# Mutating an antibody Fv against cold-shock protein

The target was cold-shock protein: MSERITGTVKWFNSEKGYGFIAREGGADVFVHYSAIDGAGFRNLAEGEQVEFTVEQSPKGPQAANVTKVGGPVTDDTFDFS

The starting Fv, with its heavy chain (HC) and light chain (LC) each numbered sequentially, was: VH: QVQLQESGPGLVKPSETLSLTCTVSGFSVSDYLVHWVRQAPGKGLEWLGVIVGGYFDEYNTPFTSRLTISVDTSKNQFSLKLSSVTAADTAVYYCARDSFIAIEHWGQGTLVTVSS VL: EIVLTQSPDFQSVTPKEKVTITCRASQSVSKSLHWYQQKPDQSPKLLIKHASTLASGIPSRFSGSGSGTDFTLTINSLEAEDAATYYCQQSYSSIQTFGQGTKLEIK

The two are predicted to dock like this:
Amino acid sequence: MSERITGTVKWFNSEKGYGFIAREGGADVFVHYSAIDGAGFRNLAEGEQVEFTVEQSPKGPQAANVTKVGGPVTDDTFDFS
Amino acid sequence: QVQLQESGPGLVKPSETLSLTCTVSGFSVSDYLVHWVRQAPGKGLEWLGVIVGGYFDEYNTPFTSRLTISVDTSKNQFSLKLSSVTAADTAVYYCARDSFIAIEHWGQGTLVTVSS
Amino acid sequence: EIVLTQSPDFQSVTPKEKVTITCRASQSVSKSLHWYQQKPDQSPKLLIKHASTLASGIPSRFSGSGSGTDFTLTINSLEAEDAATYYCQQSYSSIQTFGQGTKLEIK
Repeated sequence: MSERITGTVKWFNSEKGYGFIAREGGADVFVHYSAIDGAGFRNLAEGEQVEFTVEQSPKGPQAANVTKVGGPVTDDTFDFS
Repeated sequence: QVQLQESGPGLVKPSETLSLTCTVSGFSVSDYLVHWVRQAPGKGLEWLGVIVGGYFDEYNTPFTSRLTISVDTSKNQFSLKLSSVTAADTAVYYCARDSFIAIEHWGQGTLVTVSS
Repeated sequence: EIVLTQSPDFQSVTPKEKVTITCRASQSVSKSLHWYQQKPDQSPKLLIKHASTLASGIPSRFSGSGSGTDFTLTINSLEAEDAATYYCQQSYSSIQTFGQGTKLEIK
């Protein structure tokens, strides 16, 4: 299992369905919307702290299993189906 | 305003490489998730793959060994190359673009026939 | 691979009737399920996105519902122009898939 790290969302565009996560000591990590764990509309906010793993690809590092740090406690847990 | 148009040969011989280009306008090809989808005559839609910029691509599992999707940002185009074609690859090929994680914009499609 | 199974494969319908088409996913796709209409010799047209959101310019007689594995497309008071093939599609996985299609014809 790849090591989970923390990073900061550099930007994410919901119309385009992707963005980038900044991390310490490495290149920004591409995040596709399908890599965001959780129910509902997958979105990330600029400056948001996330935990994720990095997968290497021929096109560079990509985020996987992205979860929001502290996100689940905001606005009382959403009911996801 | 958003437009996609497929182009390429309509006839390809078996065992050769099928090569198509999608020319887009109204957006930069490097900025949006763009797809190839095909439909064999009388059959359903089959998703082939997606690409965005130089950052990400994904291919439908049966095609991972034969299919390449590429982007040419300077021409505002993306392309499909499918190697070692057979008659089973005869289809209408569509290029398309996402909007809010749904495939909203479609080209008109181009028929490619694989025949001797 | 997430398999989408539509029901029925084909339905002959009378104008003004309510038509229901279902799509079942082999595993949960949350609300990442979209519906397309395709008329003969035309490109697919997005009808419903994210299970229930009507796409721009689509008549309100179309609606969608569901989450997880079971989804429904409904046409309230069918019109002749609605004769087409309908496809569901999931975008939950990075590898996307379409259902096999449901063809509607007018009696």

All structures and binding effects described here were computed, and none was measured.

## 1. HC L33V and LC S91G

With HC L33V in CDR-H1 and LC S91G in CDR-L3, the design ranked far worse than the start. HC L33 had rested against target H32 and Y33, and the LC S91 backbone had hydrogen-bonded to that same tyrosine. The variant could not be placed reliably on the target. Valine's shorter reach or glycine's flexibility may have unsettled this patch.

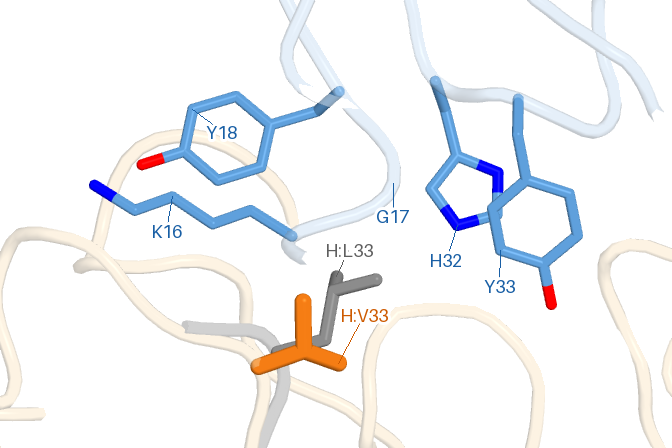
HC L33V, laid onto the earlier pose near target Y18, H32 and Y33, with the old side chain gray, the new one orange and target residues blue. Only one of the repeated predictions is pictured each time, with dashes for its possible hydrogen bonds; only those that persist from model to model count as bonds in the text.

## 2. HC F100L and LC S93F

HC F100L in CDR-H3, with LC S93F in CDR-L3, made binding far less likely, by the model. HC F100 had lain against target S14 and E15, sharing a backbone hydrogen bond with E15, while LC S93 had only grazed target S34. No dependable pose emerged, so either the lost ring or the added bulk could have been responsible.

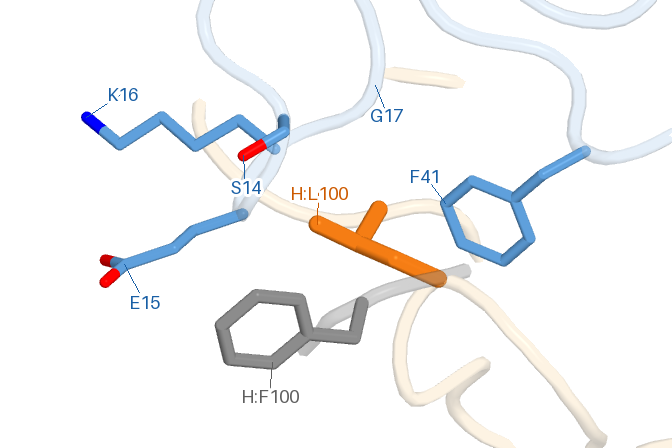
HC F100L beside target S14, E15, K16 and F41.

## 3. HC Y32Q and HC F100Y

Combining HC Y32Q in CDR-H1 with HC F100Y was predicted to be very harmful, and the start remained the best design so far. Both original rings had met the target loop spanning S14 to K16. Glutamine removed one ring and tyrosine added a hydroxyl to the other, perhaps spoiling that fit, although the new complex was too uncertain to show it.

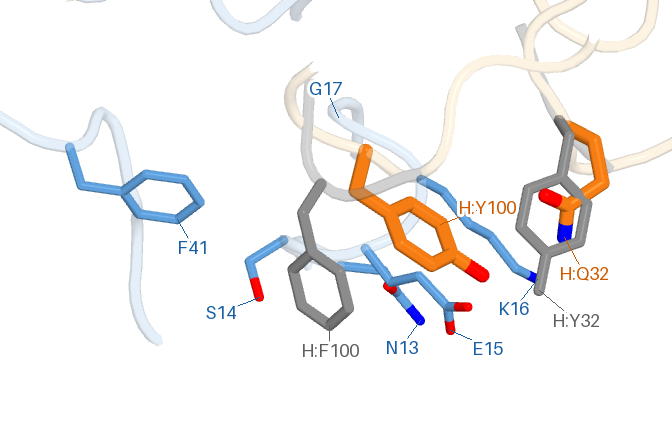
HC F100Y and Y32Q, laid onto the earlier pose near target S14, E15 and K16.

## 4. HC V52L and HC D98V

The modelled interaction got stronger with HC V52L in CDR-H2 and HC D98V in CDR-H3, and both were carried forward. Like the valine before it, HC L52 sat against target Y18 and F30, and its extra carbon may have filled that aromatic surface better. HC D98 had lacked a steady target partner, whereas V98 brushed target E15, so removing a negative charge near that glutamate was another possible benefit. Neither mutation was tested alone. Elsewhere, HC F56 lost contact with target Q62.

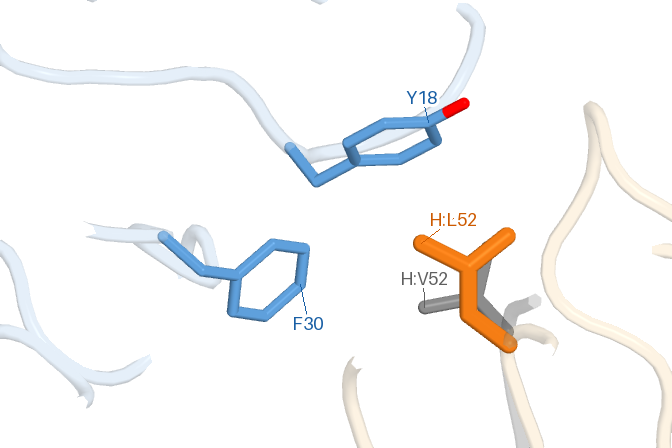
HC V52L beside target Y18 and F30.

## 5. HC L33E and HC I101Y

HC L33E, together with HC I101Y in CDR-H3, ranked about level with design 4 and was not kept. HC E33 replaced nonpolar contact with target H32 by a hydrogen bond. Where HC I101 had met target Y33, the tyrosine also reached S14, G17, F41 and R42, hydrogen-bonding to the R42 backbone. The LC S91 backbone switched its hydrogen bond from target Y33 to R42. The cost of partly burying a glutamate may have cancelled any gain.

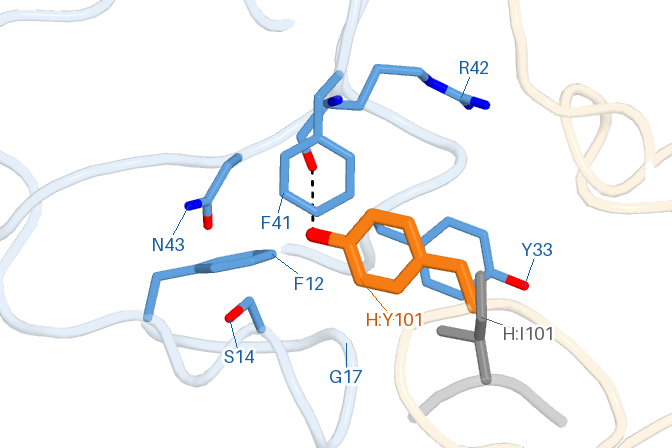
HC I101Y among target S14, G17, Y33, F41 and R42.

## 6. LC K31I

LC K31I in CDR-L1 was superior by the score and gave the new best design so far. The lysine had made no lasting target contact, but isoleucine settled against target G40. A glycine leaves its backbone exposed, which plausibly suited a compact nonpolar neighbour better than a flexible, charged one. Further away, HC Y32 gained a hydrogen bond to target E15, and HC F100 reached target F78 and F80.

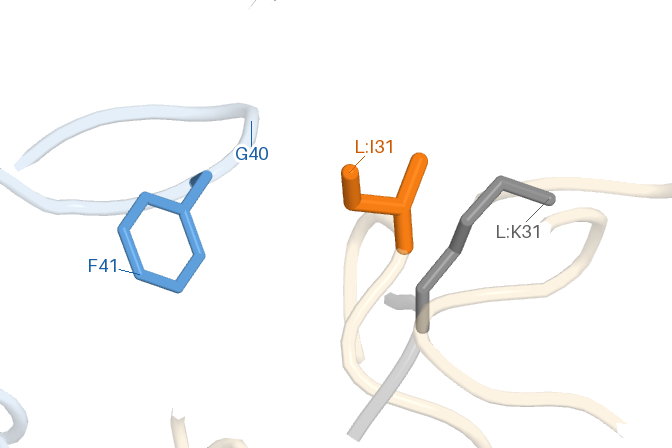
LC K31I beside target G40 and F41.

## 7. HC F56H

HC F56H in CDR-H2 ranked worse than design 6. Histidine kept the phenylalanine's contacts with target F30 and H32 and added a hydrogen bond to target Q62. That bond apparently did not compensate for putting a smaller, more polar ring against an aromatic surface.

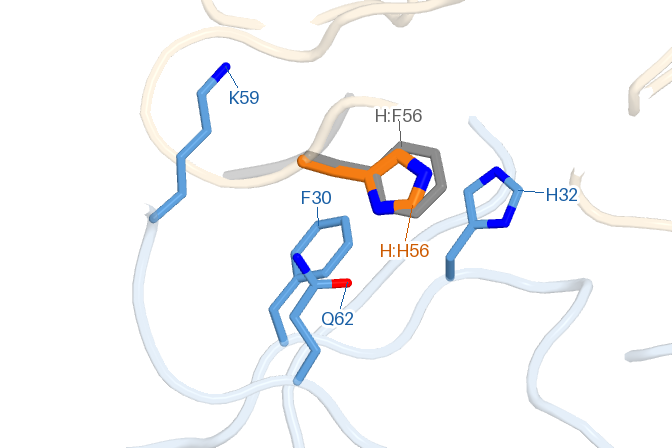
HC F56H near target F30, H32 and Q62.

## 8. LC S94K

LC S94K in CDR-L3 was predicted to be harmless but no improvement, and was left behind. Serine had skimmed target H32 and S34, and lysine extended this faint contact to E55 and Q62. It formed no salt bridge with target E55, suggesting a loosely held position at the rim of the interface.

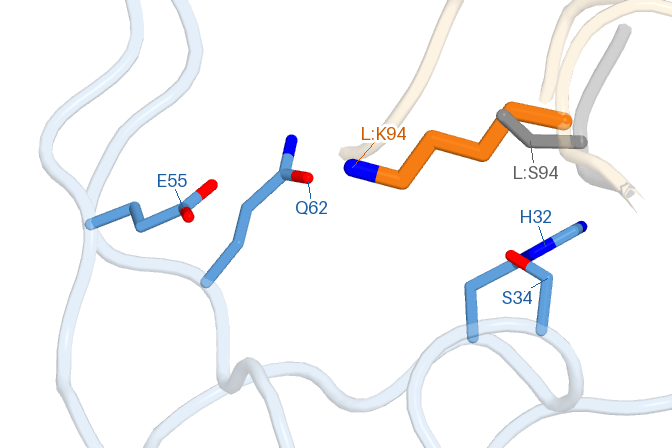
LC S94K near target H32, S34, E55 and Q62.

## 9. HC Y55P and LC S94D

The design carrying HC Y55P in CDR-H2 and LC S94D was far inferior by the score. HC Y55 had covered target F20 and F30. Proline retained F30 and the backbone hydrogen bond to target Q62, but lost F20. LC D94 grazed target S34 and no longer H32. Losing the ring and constraining the loop seemed the likelier cause, though the aspartate could have contributed.

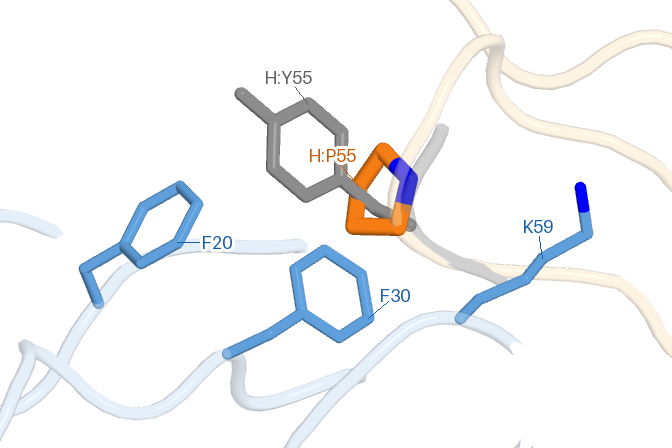
HC Y55P beside target F20 and F30.

## 10. HC G54E

HC G54E in CDR-H2 left the modelled interaction about unchanged and was not adopted. Glycine and glutamate alike made only glancing contact with target K59. Bringing opposite charges near each other was not enough to form a salt bridge.

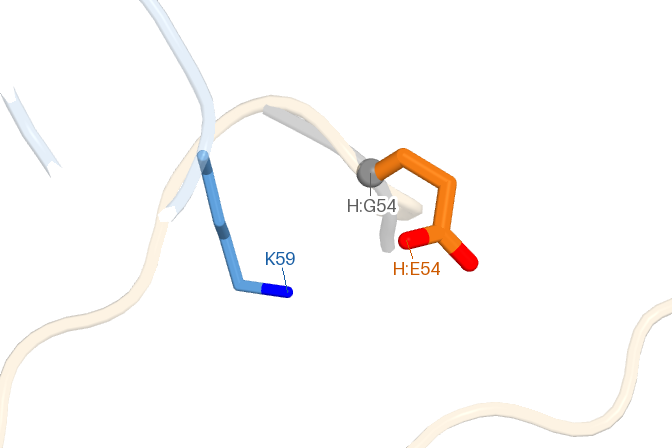
HC G54E near target K59.

## 11. HC F56Y and LC S94N

With HC F56Y and LC S94N, the Fv was about as likely to bind as design 6, by the model, and neither mutation was kept. HC Y56 preserved the contacts with target F30 and H32 and added a hydrogen bond to H32. LC N94 merely brushed target S34. Alongside design 7, this suggested that a six-membered ring at HC 56 mattered more than an extra hydrogen bond.

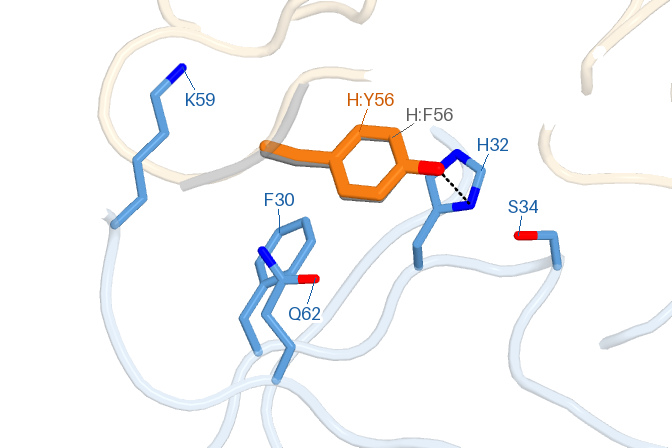
HC F56Y beside target F30 and H32.

## 12. HC L52F and LC K49V

The modelled interaction got much weaker with HC L52F and the framework mutation LC K49V. HC F52 still met target Y18 and F30, though it may have been too bulky where leucine fitted. LC K49 had lain along target F80 and hydrogen-bonded to its backbone, and valine did neither. Target E15 also lost its contacts with HC Y32 and its salt bridge with HC R97, while gaining a backbone hydrogen bond to HC I101. Either mutation could have driven this rearrangement.

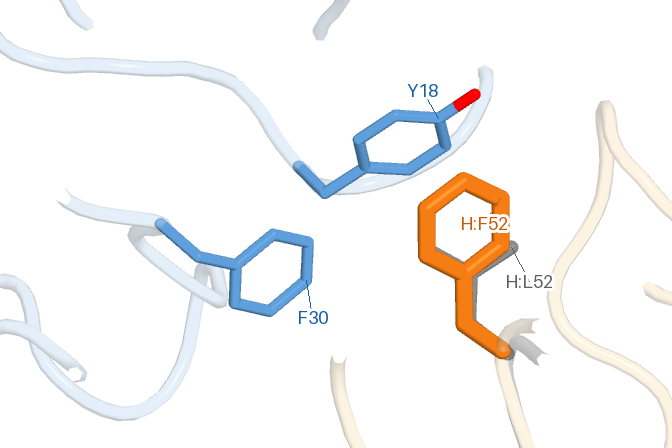
HC L52F beside target Y18 and F30.

## 13. LC Y92K and LC S94Y

The CDR-L3 pair LC Y92K and S94Y was predicted to be harmful. LC Y92 had leaned on target R42 and hydrogen-bonded to it through the backbone. Lysine gave this up and placed a positive charge near the arginine, probably repelling it. LC Y94 made firmer contact with target H32 and S34 than serine had, but backbone hydrogen bonds from LC S91 to target Y33 and from HC Y55 to target Q62 disappeared.

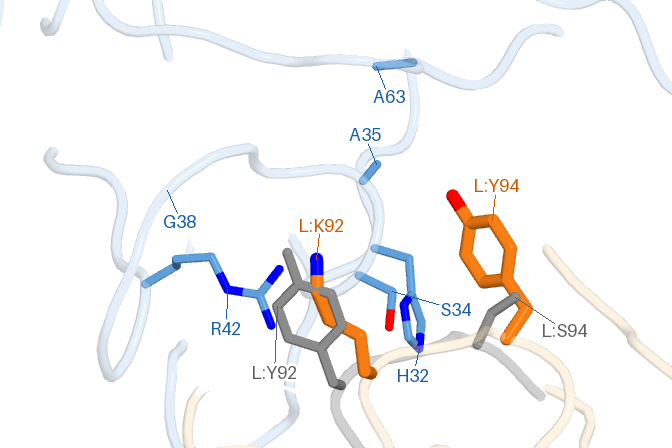
LC Y92K and S94Y near target H32, S34 and R42.

## 14. HC Y55Q and HC F100S

HC Y55Q with HC F100S ranked worse than design 6. HC Q55 still touched target F20 and F30 but lost the backbone hydrogen bond to Q62. HC S100 kept its backbone bond to target E15 and added another hydrogen bond there, yet surrendered the ring's contacts with S14, E15, F78 and F80. HC Y32 also let go of target E15. The polar replacements seemed unable to stand in for aromatic surface, although their separate effects were unknown.

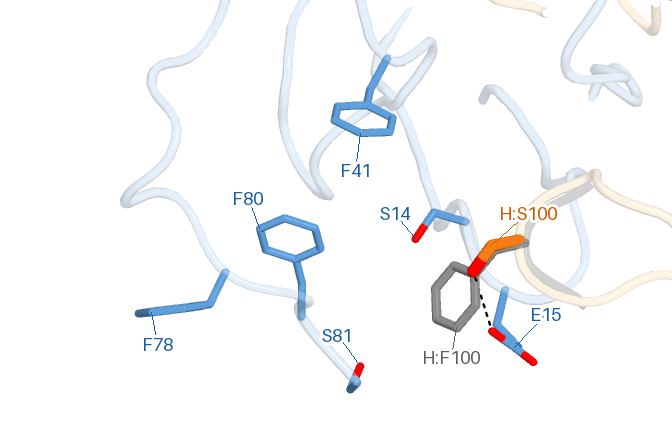
HC F100S among target S14, E15, F78 and F80.

## 15. HC Y55E and HC I101K

By the model, HC Y55E and HC I101K left the Fv much less likely to bind. HC Y55 had covered target F20 and F30, and HC I101 had met target Y33 and F41. The variant had no trustworthy pose. Charges facing these aromatic patches were a plausible cause, particularly with lysine near target R42.

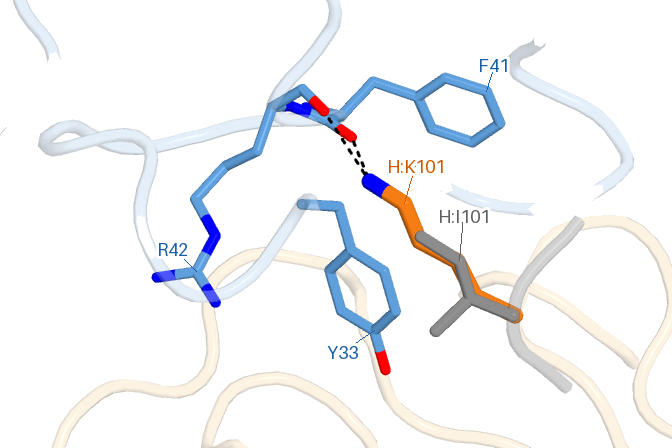
HC I101K near target Y33, F41 and R42.

## 16. HC I101Q and LC S30G

HC I101Q, with LC S30G in CDR-L1, was predicted to be helpful, and this became the best design so far. Glutamine kept isoleucine's contacts with target Y33 and F41, and its neutral amide hydrogen-bonded to the R42 backbone. LC G30 lost serine's hydrogen bond to the target G40 backbone and only skimmed A39. However, the LC I31 backbone now bonded to that of target A39, perhaps because glycine let the loop adjust. HC F100 also gained target F41, and LC S91 a backbone bond to target R42. Neither mutation could take sole credit, especially as HC Y101 had bonded to the same backbone in design 5 without a net gain.

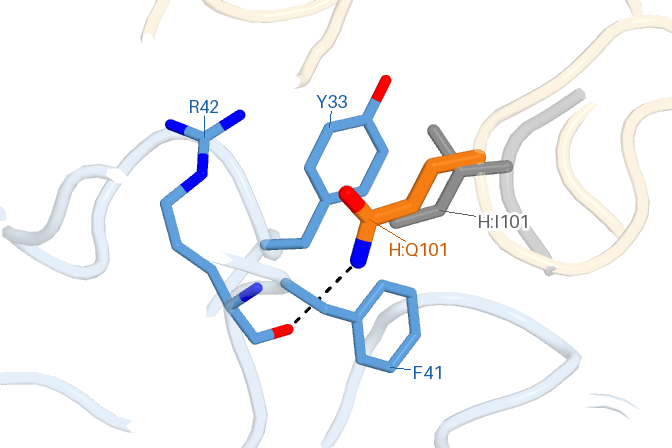
HC I101Q near target Y33, F41 and R42.

## 17. LC G30Y and LC S32Y

LC G30Y and S32Y, both in CDR-L1, gave a design inferior to design 16 by the score. The small residues had only brushed the target. LC Y30 now lay against target G38 and A39, while LC Y32 met G38 and R42 and hydrogen-bonded to the G40 backbone. In exchange, HC Q101 lost target F41 and its bond to R42, and LC I31 lost its bond to target A39. The rings seemed to displace more useful contacts than they made.

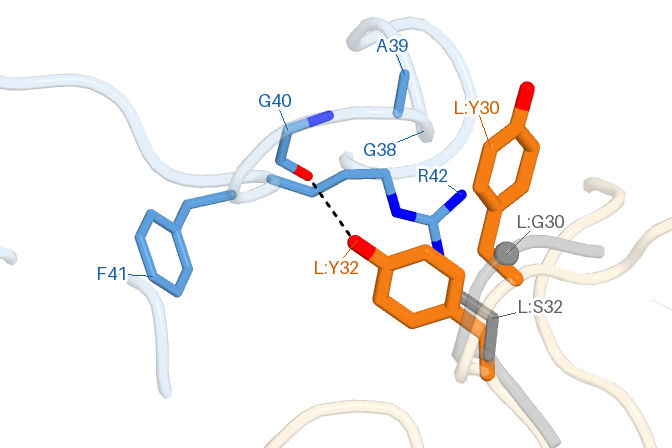
LC S32Y and G30Y along target G38 to R42.

## The final design

Design 16 was the best overall and ranked far better than the start, with a confidently predicted interface. It carried HC V52L, D98V and I101Q, plus LC S30G and K31I.

Its sequence was: VH: QVQLQESGPGLVKPSETLSLTCTVSGFSVSDYLVHWVRQAPGKGLEWLGVILGGYFDEYNTPFTSRLTISVDTSKNQFSLKLSSVTAADTAVYYCARVSFQAIEHWGQGTLVTVSS VL: EIVLTQSPDFQSVTPKEKVTITCRASQSVGISLHWYQQKPDQSPKLLIKHASTLASGIPSRFSGSGSGTDFTLTINSLEAEDAATYYCQQSYSSIQTFGQGTKLEIK

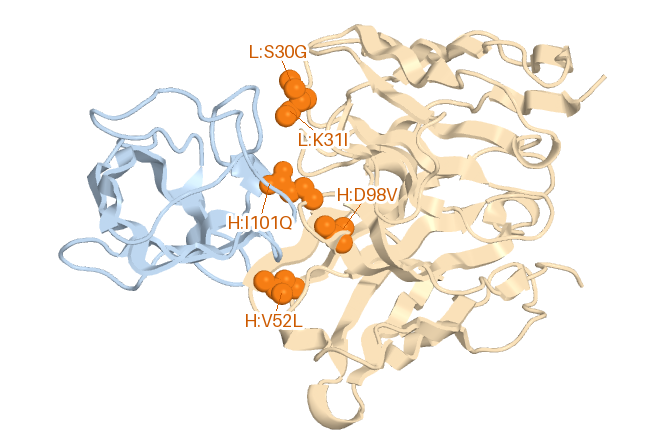
The final complex, with the target pale blue, the binder pale orange and side chains that differ from the start as orange spheres.

## What this target wanted from a binder

The predictions favored nonpolar cover from CDR-H2 over target Y18, F20, F30 and H32: leucine at HC 52, tyrosine at HC 55, and phenylalanine or tyrosine at HC 56. Around target E15, they favored keeping the rings of HC Y32 and F100 and the charge of HC R97, with uncharged valine at HC 98. HC F100 and LC K49 also held target F80.

Near target Y33 and the A39 to R42 loop, the preferred combination was neutral glutamine at HC 101, tyrosine at LC 92, small residues at LC 30 and 32, and nonpolar isoleucine at LC 31. Only that isoleucine's benefit was isolated by a single mutation.

The mutations tried at HC 54 and LC 94 offered no predicted gain. The predictions disfavored designs that removed interface rings, put lysine near target R42 or crowded CDR-L1, and extra hydrogen bonds did not rescue those that weakened the aromatic contacts.